The surface that the binder covered on ribosomal RNA large subunit methyltransferase H from Amygdalobacter was made up of helices and neighboring loops. It mixed aromatic and aliphatic side chains, which favor burial, with polar and charged groups, which need water or a suitable partner.

The target sequence was: MQVQIVAVGSVKEKYILTGISDFQKRLRRFCNLSIVEITAQPDQMEARRALKIEADLIRQKWLTKAYKVALTPHGKELSSEELAAKLPKWLEQGNSELTLIIGSSRGLAADIIKECQATWAFGPLTLTHGVARFIAIEQIYRAYKINANEAYHK

The starting design, an 85-residue minibinder, was: MSFYEELYEEIFRELGLPKNSSAQIKVRALVLGAMGDPSEEAMKKRAEKLNKLAKGSKYPIKLSEEQIKKLLEIFKRRMEEKEKQ

This is the structural model for those sequences.
């Protein structure tokens, strides 16, 4: 099973990188998690153009046949239990391949969102792209834990 | 187990928070913010911002003033213990 994260921008904060690495290691027994970073366009660039360029880069990198999920504030807010129920169904529909797309502070181009089969939101909370990436990976890990061994919440 | 995972688990348990995605995300955001800027003032601002943004959430969580105080106490104690090593 492959879980690909396609994320716009780089993460500089060491504490976030360390946390992502830790969860990625823990995920190895459940899936093959990969992270592909898309070059973010300069903040001064007009937003519509930046989103278009980023969309083209996303399409070059994403697993074309995967089930695609866009992380967007307007998406579906999911509990950990709901994500755990959906995750195996998403993987089944994508022939064991899932791509999660995480945009920049500008979000994602509407065309990218329309090309995805599902949307996911963390609610109305605005997060930096690094924190959003960390939380997405942690929530995927928690979903696998729930499906395998969730009865004991410590 | 990592320091932040132990901090997260204690905060979640001691504040009696629901084990849903929204509560987990919000506590994770607070802990990650604290690792970047551990001051109690910054943590209080993060918690207050969290409370203001609960409106419009499918799974809202608001921290009471008492829960924020307890969060700050746990955070301060754990940070002090880490630095004594």
């Amino acid at each position: 099973m492959q879980v690909q994260i396609v994320a716009v921008g780089s993460v500089k904060e060491k504490y976030i990188l360390t946390g992502i690495s830790d969860f990625q290691k823990r995920l190895r027994r459940f899936c093959n998690l990969s992270i592909v970073e898309i070059t973010a366009q300069p903040d001064q660039m007009e937003a519509r153009r930046a989103l278009k360029i980023e969309a083209d880069l996303i399409r070059q990198k994403w697993l074309t046949k995967a089930y695609k999920v866009a992380l967007t504030p307007h998406g579906k807010e999911l509990s950990s239990e709901e994500l755990a129920a959906k995750l195996p169904k998403w993987l089944e529909q994508g022939n064991s391949e899932l791509t999660l797309i995480i945009g920049s502070s500008r979000g994602l181009a509407a065309d990218i969102i329309k090309e995805c089969q599902a949307t996911w939101a963390f609610g109305p909370l605005t997060l930096t792209h690094g924190v959003a990436r960390f939380i997405a990976i942690e929530q995927i890990y928690r979903a696998y834990k729930i499906n395998a061994n969730e009865a004991y919440h410590k | 187990m990592s320091f932040y995972e132990e901090l997260y688990e204690e905060i979640f348990r001691e504040l009696g928070l629901p084990k849903n995605s929204s509560a987990q995300i919000k506590v994770r955001a607070l802990v990650l913010g604290a690792m970047g800027d551990p001051s109690e003032e910054a943590m209080k601002k993060r918690a207050e911002k969290l409370n203001k943004l609960a409106k419009g959430s499918k799974y809202p969580i608001k921290l009471s003033e008492e829960q924020i105080k307890k969060l700050l106490e746990i955070f301060k104690r754990r940070m002090e213990e880490k630095e004594k090593q």

All structures and binding effects were computed from modelled interfaces, not measured. Each mutant was compared with the parent, meaning the best design up to that point.

The starting design could not be placed on the target with confidence, so Ser57, in a binder loop, had no assignable contacts when it received the substitution S57K. The mutant ranked lower. Its position was also uncertain, leaving no structural explanation for the cost of the long, positive side chain.

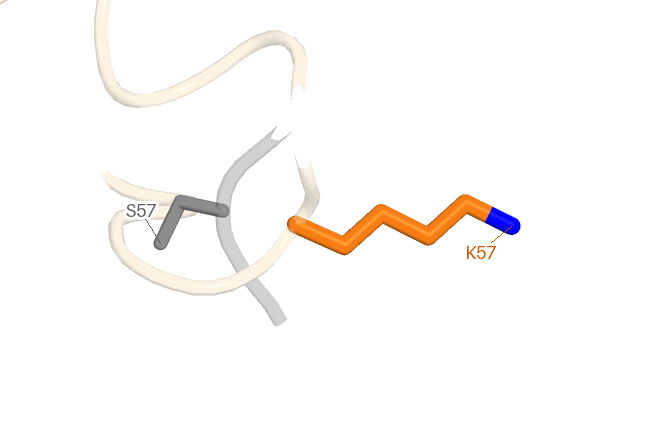
Close-up of S57K, with the old binder laid onto the new pose and no target residue near enough to draw; in the close-ups, old side chains are gray, new ones orange and target residues blue. Throughout, dashed lines are the polar contacts of just the one model drawn; the text follows the consensus of the predictions, so the two can differ.

I25T in the binder's second helix was paired with L53F in its third, replacing two aliphatic residues that had no established partners. The pair came out behind in the prediction. One site had become more polar and the other aromatic, but without a dependable pose neither could be blamed.

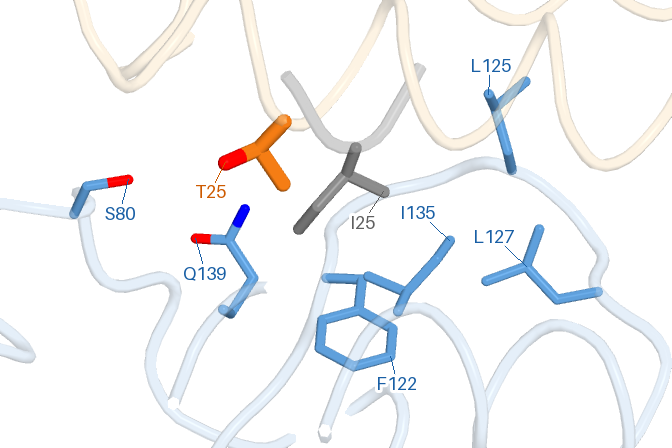
Close-up of I25T with target residues Ser80, Phe122, Leu125, Leu127, Ile135 and Gln139.

Q24M exchanged an amide in the second helix, again without known contacts, for a nonpolar thioether. This mutant scored below the parent. Loss of hydrogen bonding was a possible cause, although the binder's placement remained too doubtful to show it.

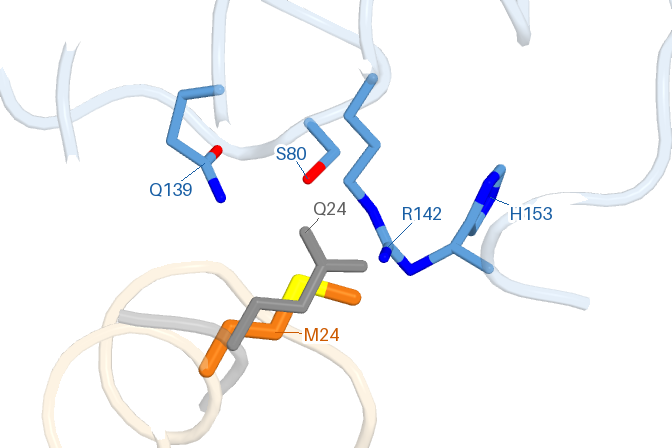
Close-up of Q24M with target residues Ser80, Gln139, Arg142 and His153.

S2G and K19R altered two binder loop residues whose relation to the target was likewise unknown. The ranking was essentially unchanged. Removing a small side chain and exchanging one positive group for another left the pose unresolved, and the starting design remained the parent.

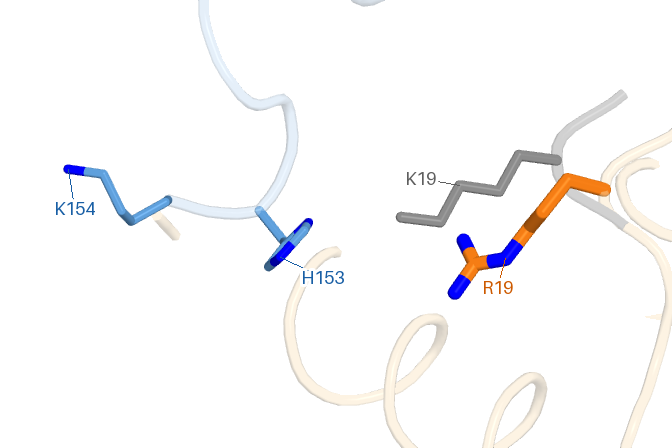
Close-up of K19R with target residues His153 and Lys154.

L53Q replaced the third-helix leucine, which had no defined partner, with a polar residue of similar size. The modelled interface improved, and this mutant became the parent. The binder now took up a credible position, with Gln53 lying against the target's Leu125 and Thr126 and hydrogen bonding to the Thr126 backbone. Loops often expose backbone groups that a leucine side chain cannot satisfy, so the amide probably helped to fix the binder in place.

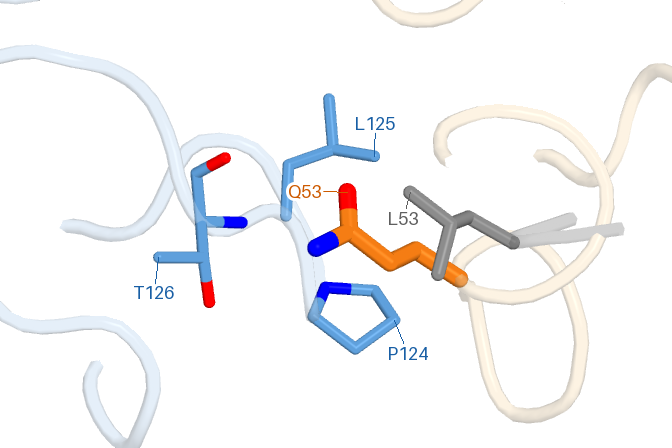
Close-up of L53Q with target residues Pro124, Leu125 and Thr126.

K19R was then made alone, at a lysine that only grazed the target's Lys154. The mutant ranked level with the parent and was not kept. Arg19 formed a hydrogen bond to the Lys154 backbone, while the binder's Gln24 lost one to the target's Arg142 and several packing contacts changed. The gains and losses may have cancelled, and a bond at a flexible chain end may have been worth little.

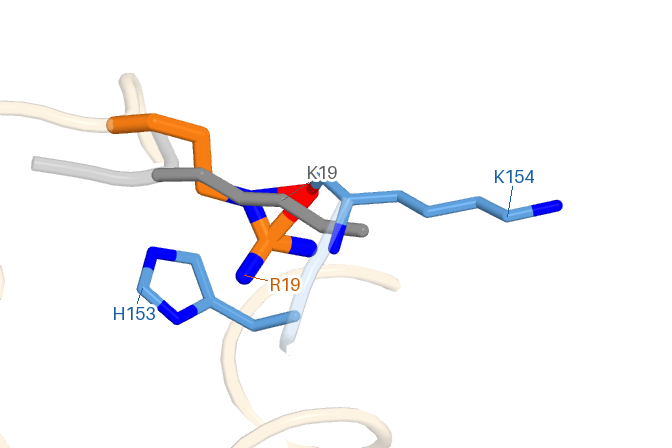
Close-up of K19R with target residues His153 and Lys154.

E5K and L32M were introduced together. Glu5, in the binder's first helix, had formed a salt bridge with the target's Arg26, and Leu32, in the second, had rested against the target's Tyr15, Val131 and Phe134. The mutant was predicted to bind far more weakly. It no longer had a reliable pose. A lysine facing an arginine could have been repelled, and a flexible methionine could have fitted the nonpolar patch less well, but these effects were not separable.

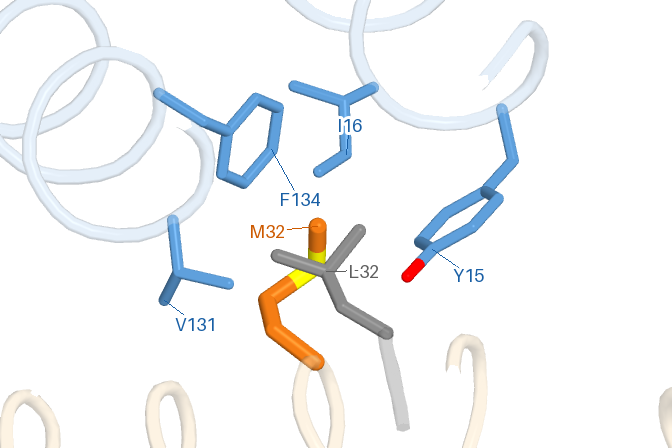
Close-up of L32M with target residues Tyr15, Ile16, Val131 and Phe134.

The combination of E5D and Q53E shortened the acid that paired with the target's Arg26 and placed a charge on the residue bonded to its Thr126. Predicted binding hardly moved, and the parent stood. Asp5 made no consistent contact, which suggested that the salt bridge was dispensable. Glu53 lay against the target's Pro124 and Leu125 and kept the hydrogen bond to the Thr126 backbone, apparently preserving what mattered about the glutamine.

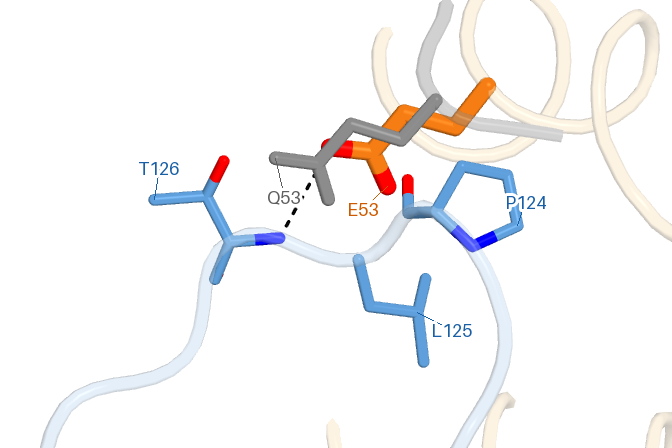
Close-up of Q53E with target residues Pro124, Leu125 and Thr126.

I25V removed a single carbon from a binder side chain that had nestled against the target's Phe122 and Ile135. The modelled interface deteriorated. Val25 still met Phe122 but touched Leu125 in place of Ile135, and the binder's Gln24 lost its bond to the target's Arg142. The smaller residue probably filled this hydrophobic site less completely and let its neighbors shift.

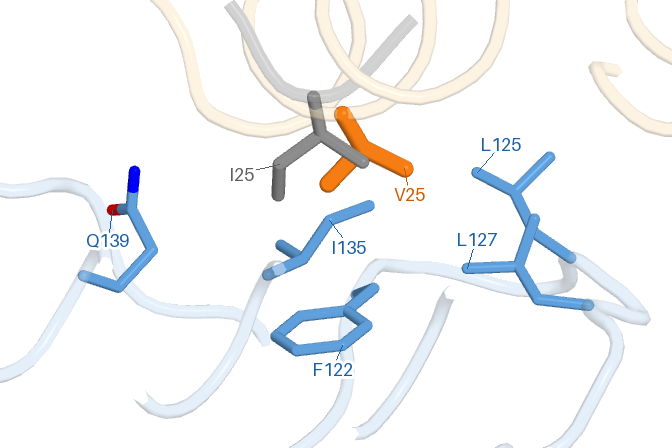
Close-up of I25V with target residues Phe122, Leu125, Leu127, Ile135 and Gln139.

I25A cut the same isoleucine, the partner of the target's Phe122 and Ile135, back to a methyl group. This mutant scored far below the parent. No dependable placement survived. Taken with the valine, the result suggested that the penalty grew as nonpolar volume was removed from this position.

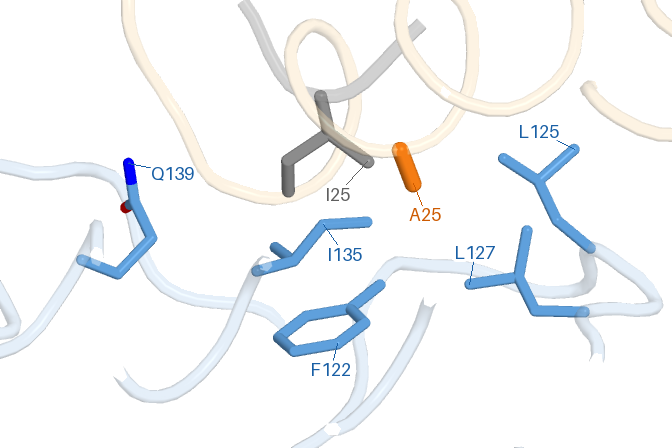
Close-up of I25A with target residues Phe122, Leu125, Leu127, Ile135 and Gln139.

Q53M and S57E changed two binder residues that faced the target's loops. Gln53 had contacted Leu125 and bonded to Thr126, while Ser57 had touched Pro124 and bonded to Glu77. The pair came out far behind in the prediction, and the pose became uncertain. Methionine could not replace the polar bond to the Thr126 backbone, and the new glutamate may have been repelled by the target's Glu77. Either might have accounted for the loss.

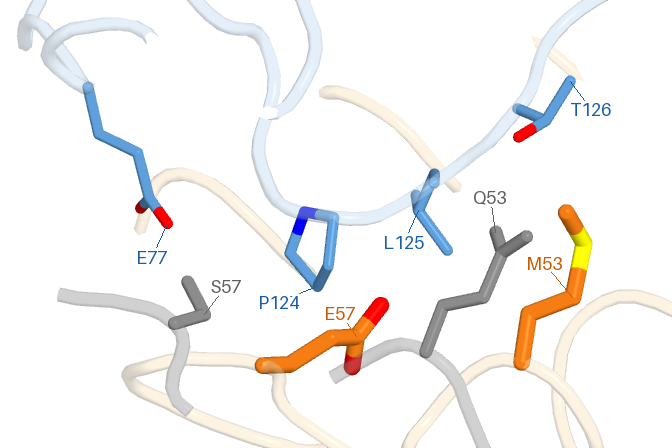
Close-up of Q53M and S57E with target residues Glu77, Pro124, Leu125 and Thr126.

In another mutant, E5Q neutralized the partner of the target's Arg26, and I25L moved the branch point of the side chain that met its Phe122 and Ile135. The design ranked much lower and could not be positioned reliably. Leucine has the same volume as isoleucine, so any harm at position 25 would presumably have come from shape. The simultaneous loss of charge at position 5 left that interpretation open.

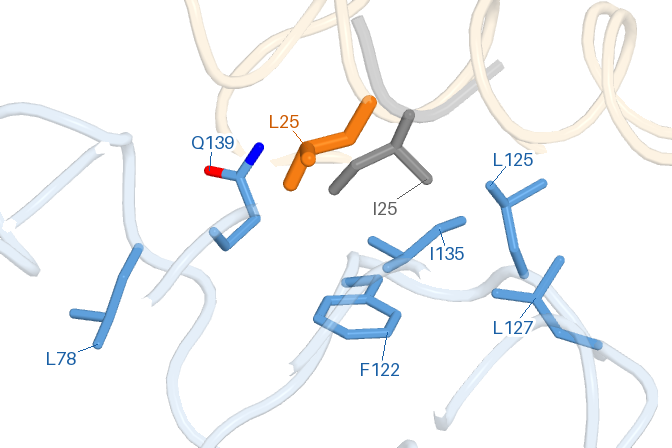
Close-up of I25L with target residues Leu78, Phe122, Leu125, Leu127, Ile135 and Gln139.

R28G was combined with Y59I. Arg28, in the binder's second helix, had lain along the target's Glu138 and formed a salt bridge with it. The loop residue Tyr59 had touched the target's Ser79 and hydrogen bonded to its Glu82. Weaker binding was predicted. Gly28 only brushed the target's Phe134, and Ile59 found no lasting partner. New contacts elsewhere, including those of the binder's Glu5 with the target's Tyr141 and Tyr152, apparently did not compensate. Glycine may also have loosened the helix, although neither substitution was tested alone.

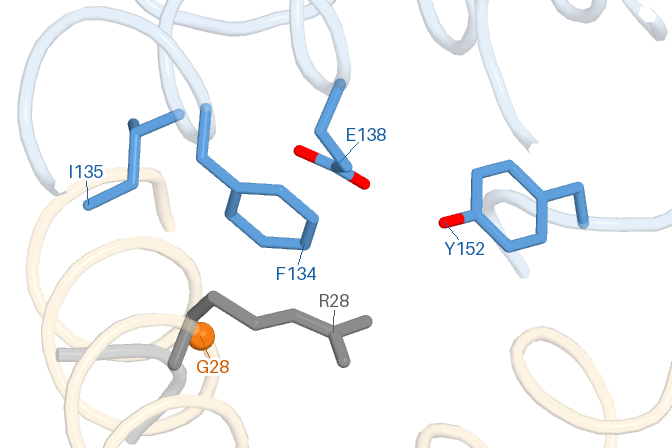
Close-up of R28G with target residues Phe134, Ile135, Glu138 and Tyr152.

E5D, which shortened the partner of the target's Arg26, was next paired with Q24E, at a glutamine that had hydrogen bonded to the target's Ser80 and Arg142. The mutant scored about the same as the parent, which was retained. Asp5 again lacked the salt bridge and only skimmed the target's Tyr141 and Arg142. Glu24 bonded to the side chain and backbone of Ser80 but lost Arg142 and sat near the target's like-charged Glu81. Keeping hold of Ser80 may have been enough to preserve the fit.

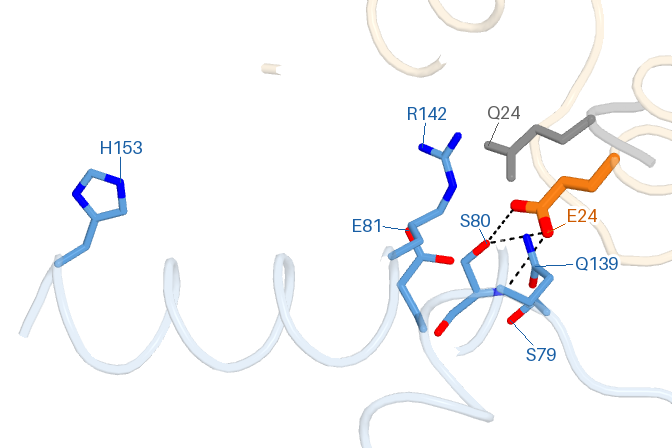
Close-up of Q24E with target residues Ser79, Ser80, Glu81, Gln139, Arg142 and His153.

S2G and K26M were made together. The binder's Ser2 had made only glancing contact with the target's Arg26, while its Lys26, in the second helix, had leaned on the target's Leu125. The mutant was predicted to bind far more tightly and became the parent. Gly2 and Met26 kept the same partners, but the pose shifted. The binder's Tyr4 gained the target's Phe23 and Phe134, and its Ser21 gained Leu78. In exchange, the binder's Gln24, Ile25 and Ser57 lost contacts with Arg142, Ile135 and Glu77, respectively. Methionine plausibly suited Leu125 because it offered a long nonpolar chain with no charge to bury. However, K26M was never isolated, and S2G had been tried only with K19R in a binder of uncertain pose, so the credit belonged to the pair.

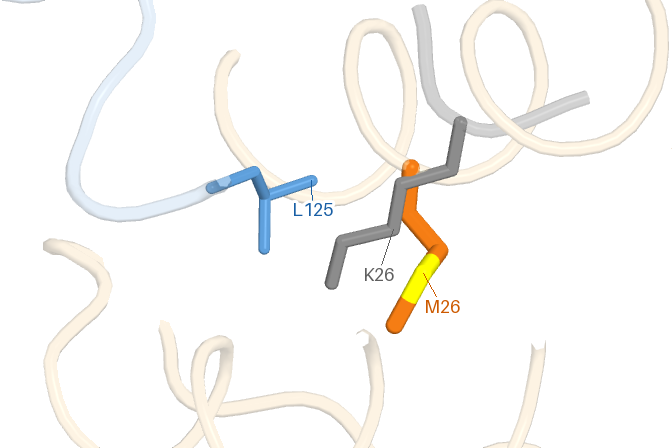
Close-up of K26M with target residue Leu125.

G33E in the second helix and K62N in a loop altered binder residues that had no persistent contact with the target. The modelled interface deteriorated sharply. Glu33 just reached the target's Val131, and Asn62 remained out of contact. Elsewhere, the binder's Ser21 lost the target's Leu78, and its Gln24 lost the bond to the Ser80 backbone. A charge beside a nonpolar patch may have disturbed the seating of the helix, but the contacts did not explain so large a drop.

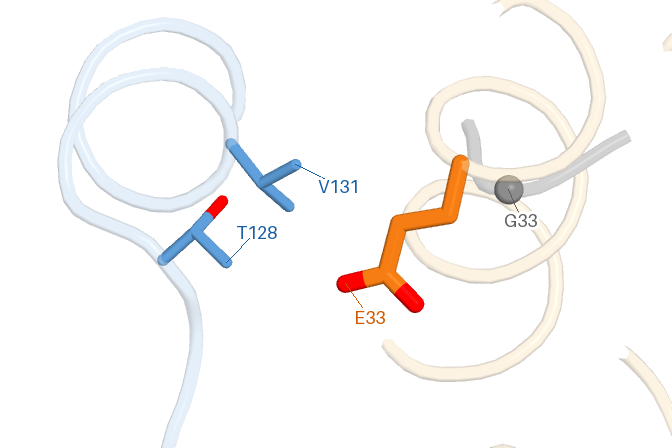
Close-up of G33E with target residues Thr128 and Val131.

R28E reversed the charge of a binder residue that had rested on the target's Ile135 and Glu138, pairing with the latter despite the nearby positive Arg142. The mutant ranked lower than the parent. Glu28 kept both packing contacts, but the salt bridge gave way to an encounter between two acids, and a few contacts elsewhere changed. As with the glycine mutant, the result was consistent with a preference for a positive partner at Glu138.

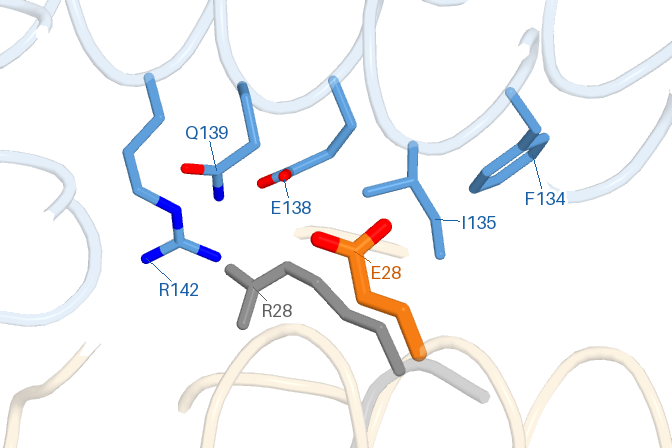
Close-up of R28E with target residues Phe134, Ile135, Glu138, Gln139 and Arg142.

The best design overall carried S2G, K26M and L53Q. It ranked far above the starting design and had a confidently predicted interface.

Its sequence was: MGFYEELYEEIFRELGLPKNSSAQIMVRALVLGAMGDPSEEAMKKRAEKLNKQAKGSKYPIKLSEEQIKKLLEIFKRRMEEKEKQ

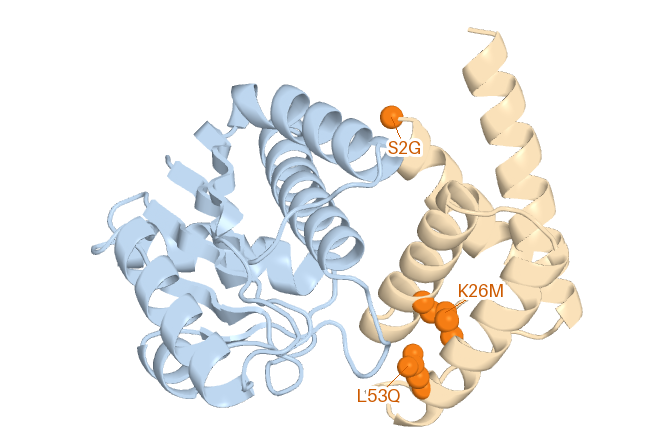
The whole final complex, with the target in pale blue, the binder in pale orange and the side chains that differ from the start as orange spheres.

For this target, the predictions favored a nonpolar center supplied largely by the binder's second helix. Ile25 met the target's Phe122, Met26 its Leu125, Leu32 its Val131, Phe134 and Ile135, and Met35 its Tyr15. The binder's Tyr4 added aromatic contact with Phe23 and Phe134, and its Leu50 also lay against Leu125. Of these positions, 25 was the best tested, and it called for the full bulk of isoleucine.

Around that center, the predictions favored well-matched polar groups: glutamine, or perhaps glutamate, at binder position 53 for the target's Thr126 backbone and at 24 for its Ser80, and arginine at 28 for its Glu138. The binder's Ser21, Ser22 and Lys58 engaged the target's Glu77, while the salt bridge from Glu5 to the target's Arg26 appeared optional as long as position 5 stayed acidic. The clearest things to avoid were a smaller residue at 25, an acid at 28 and a return to leucine at 53. On weaker evidence, from paired substitutions or uncertain poses, the predictions also disfavored other nonpolar residues at 53, methionine at 24, long charged side chains at 33 or 57, and loss of the negative charge at 5.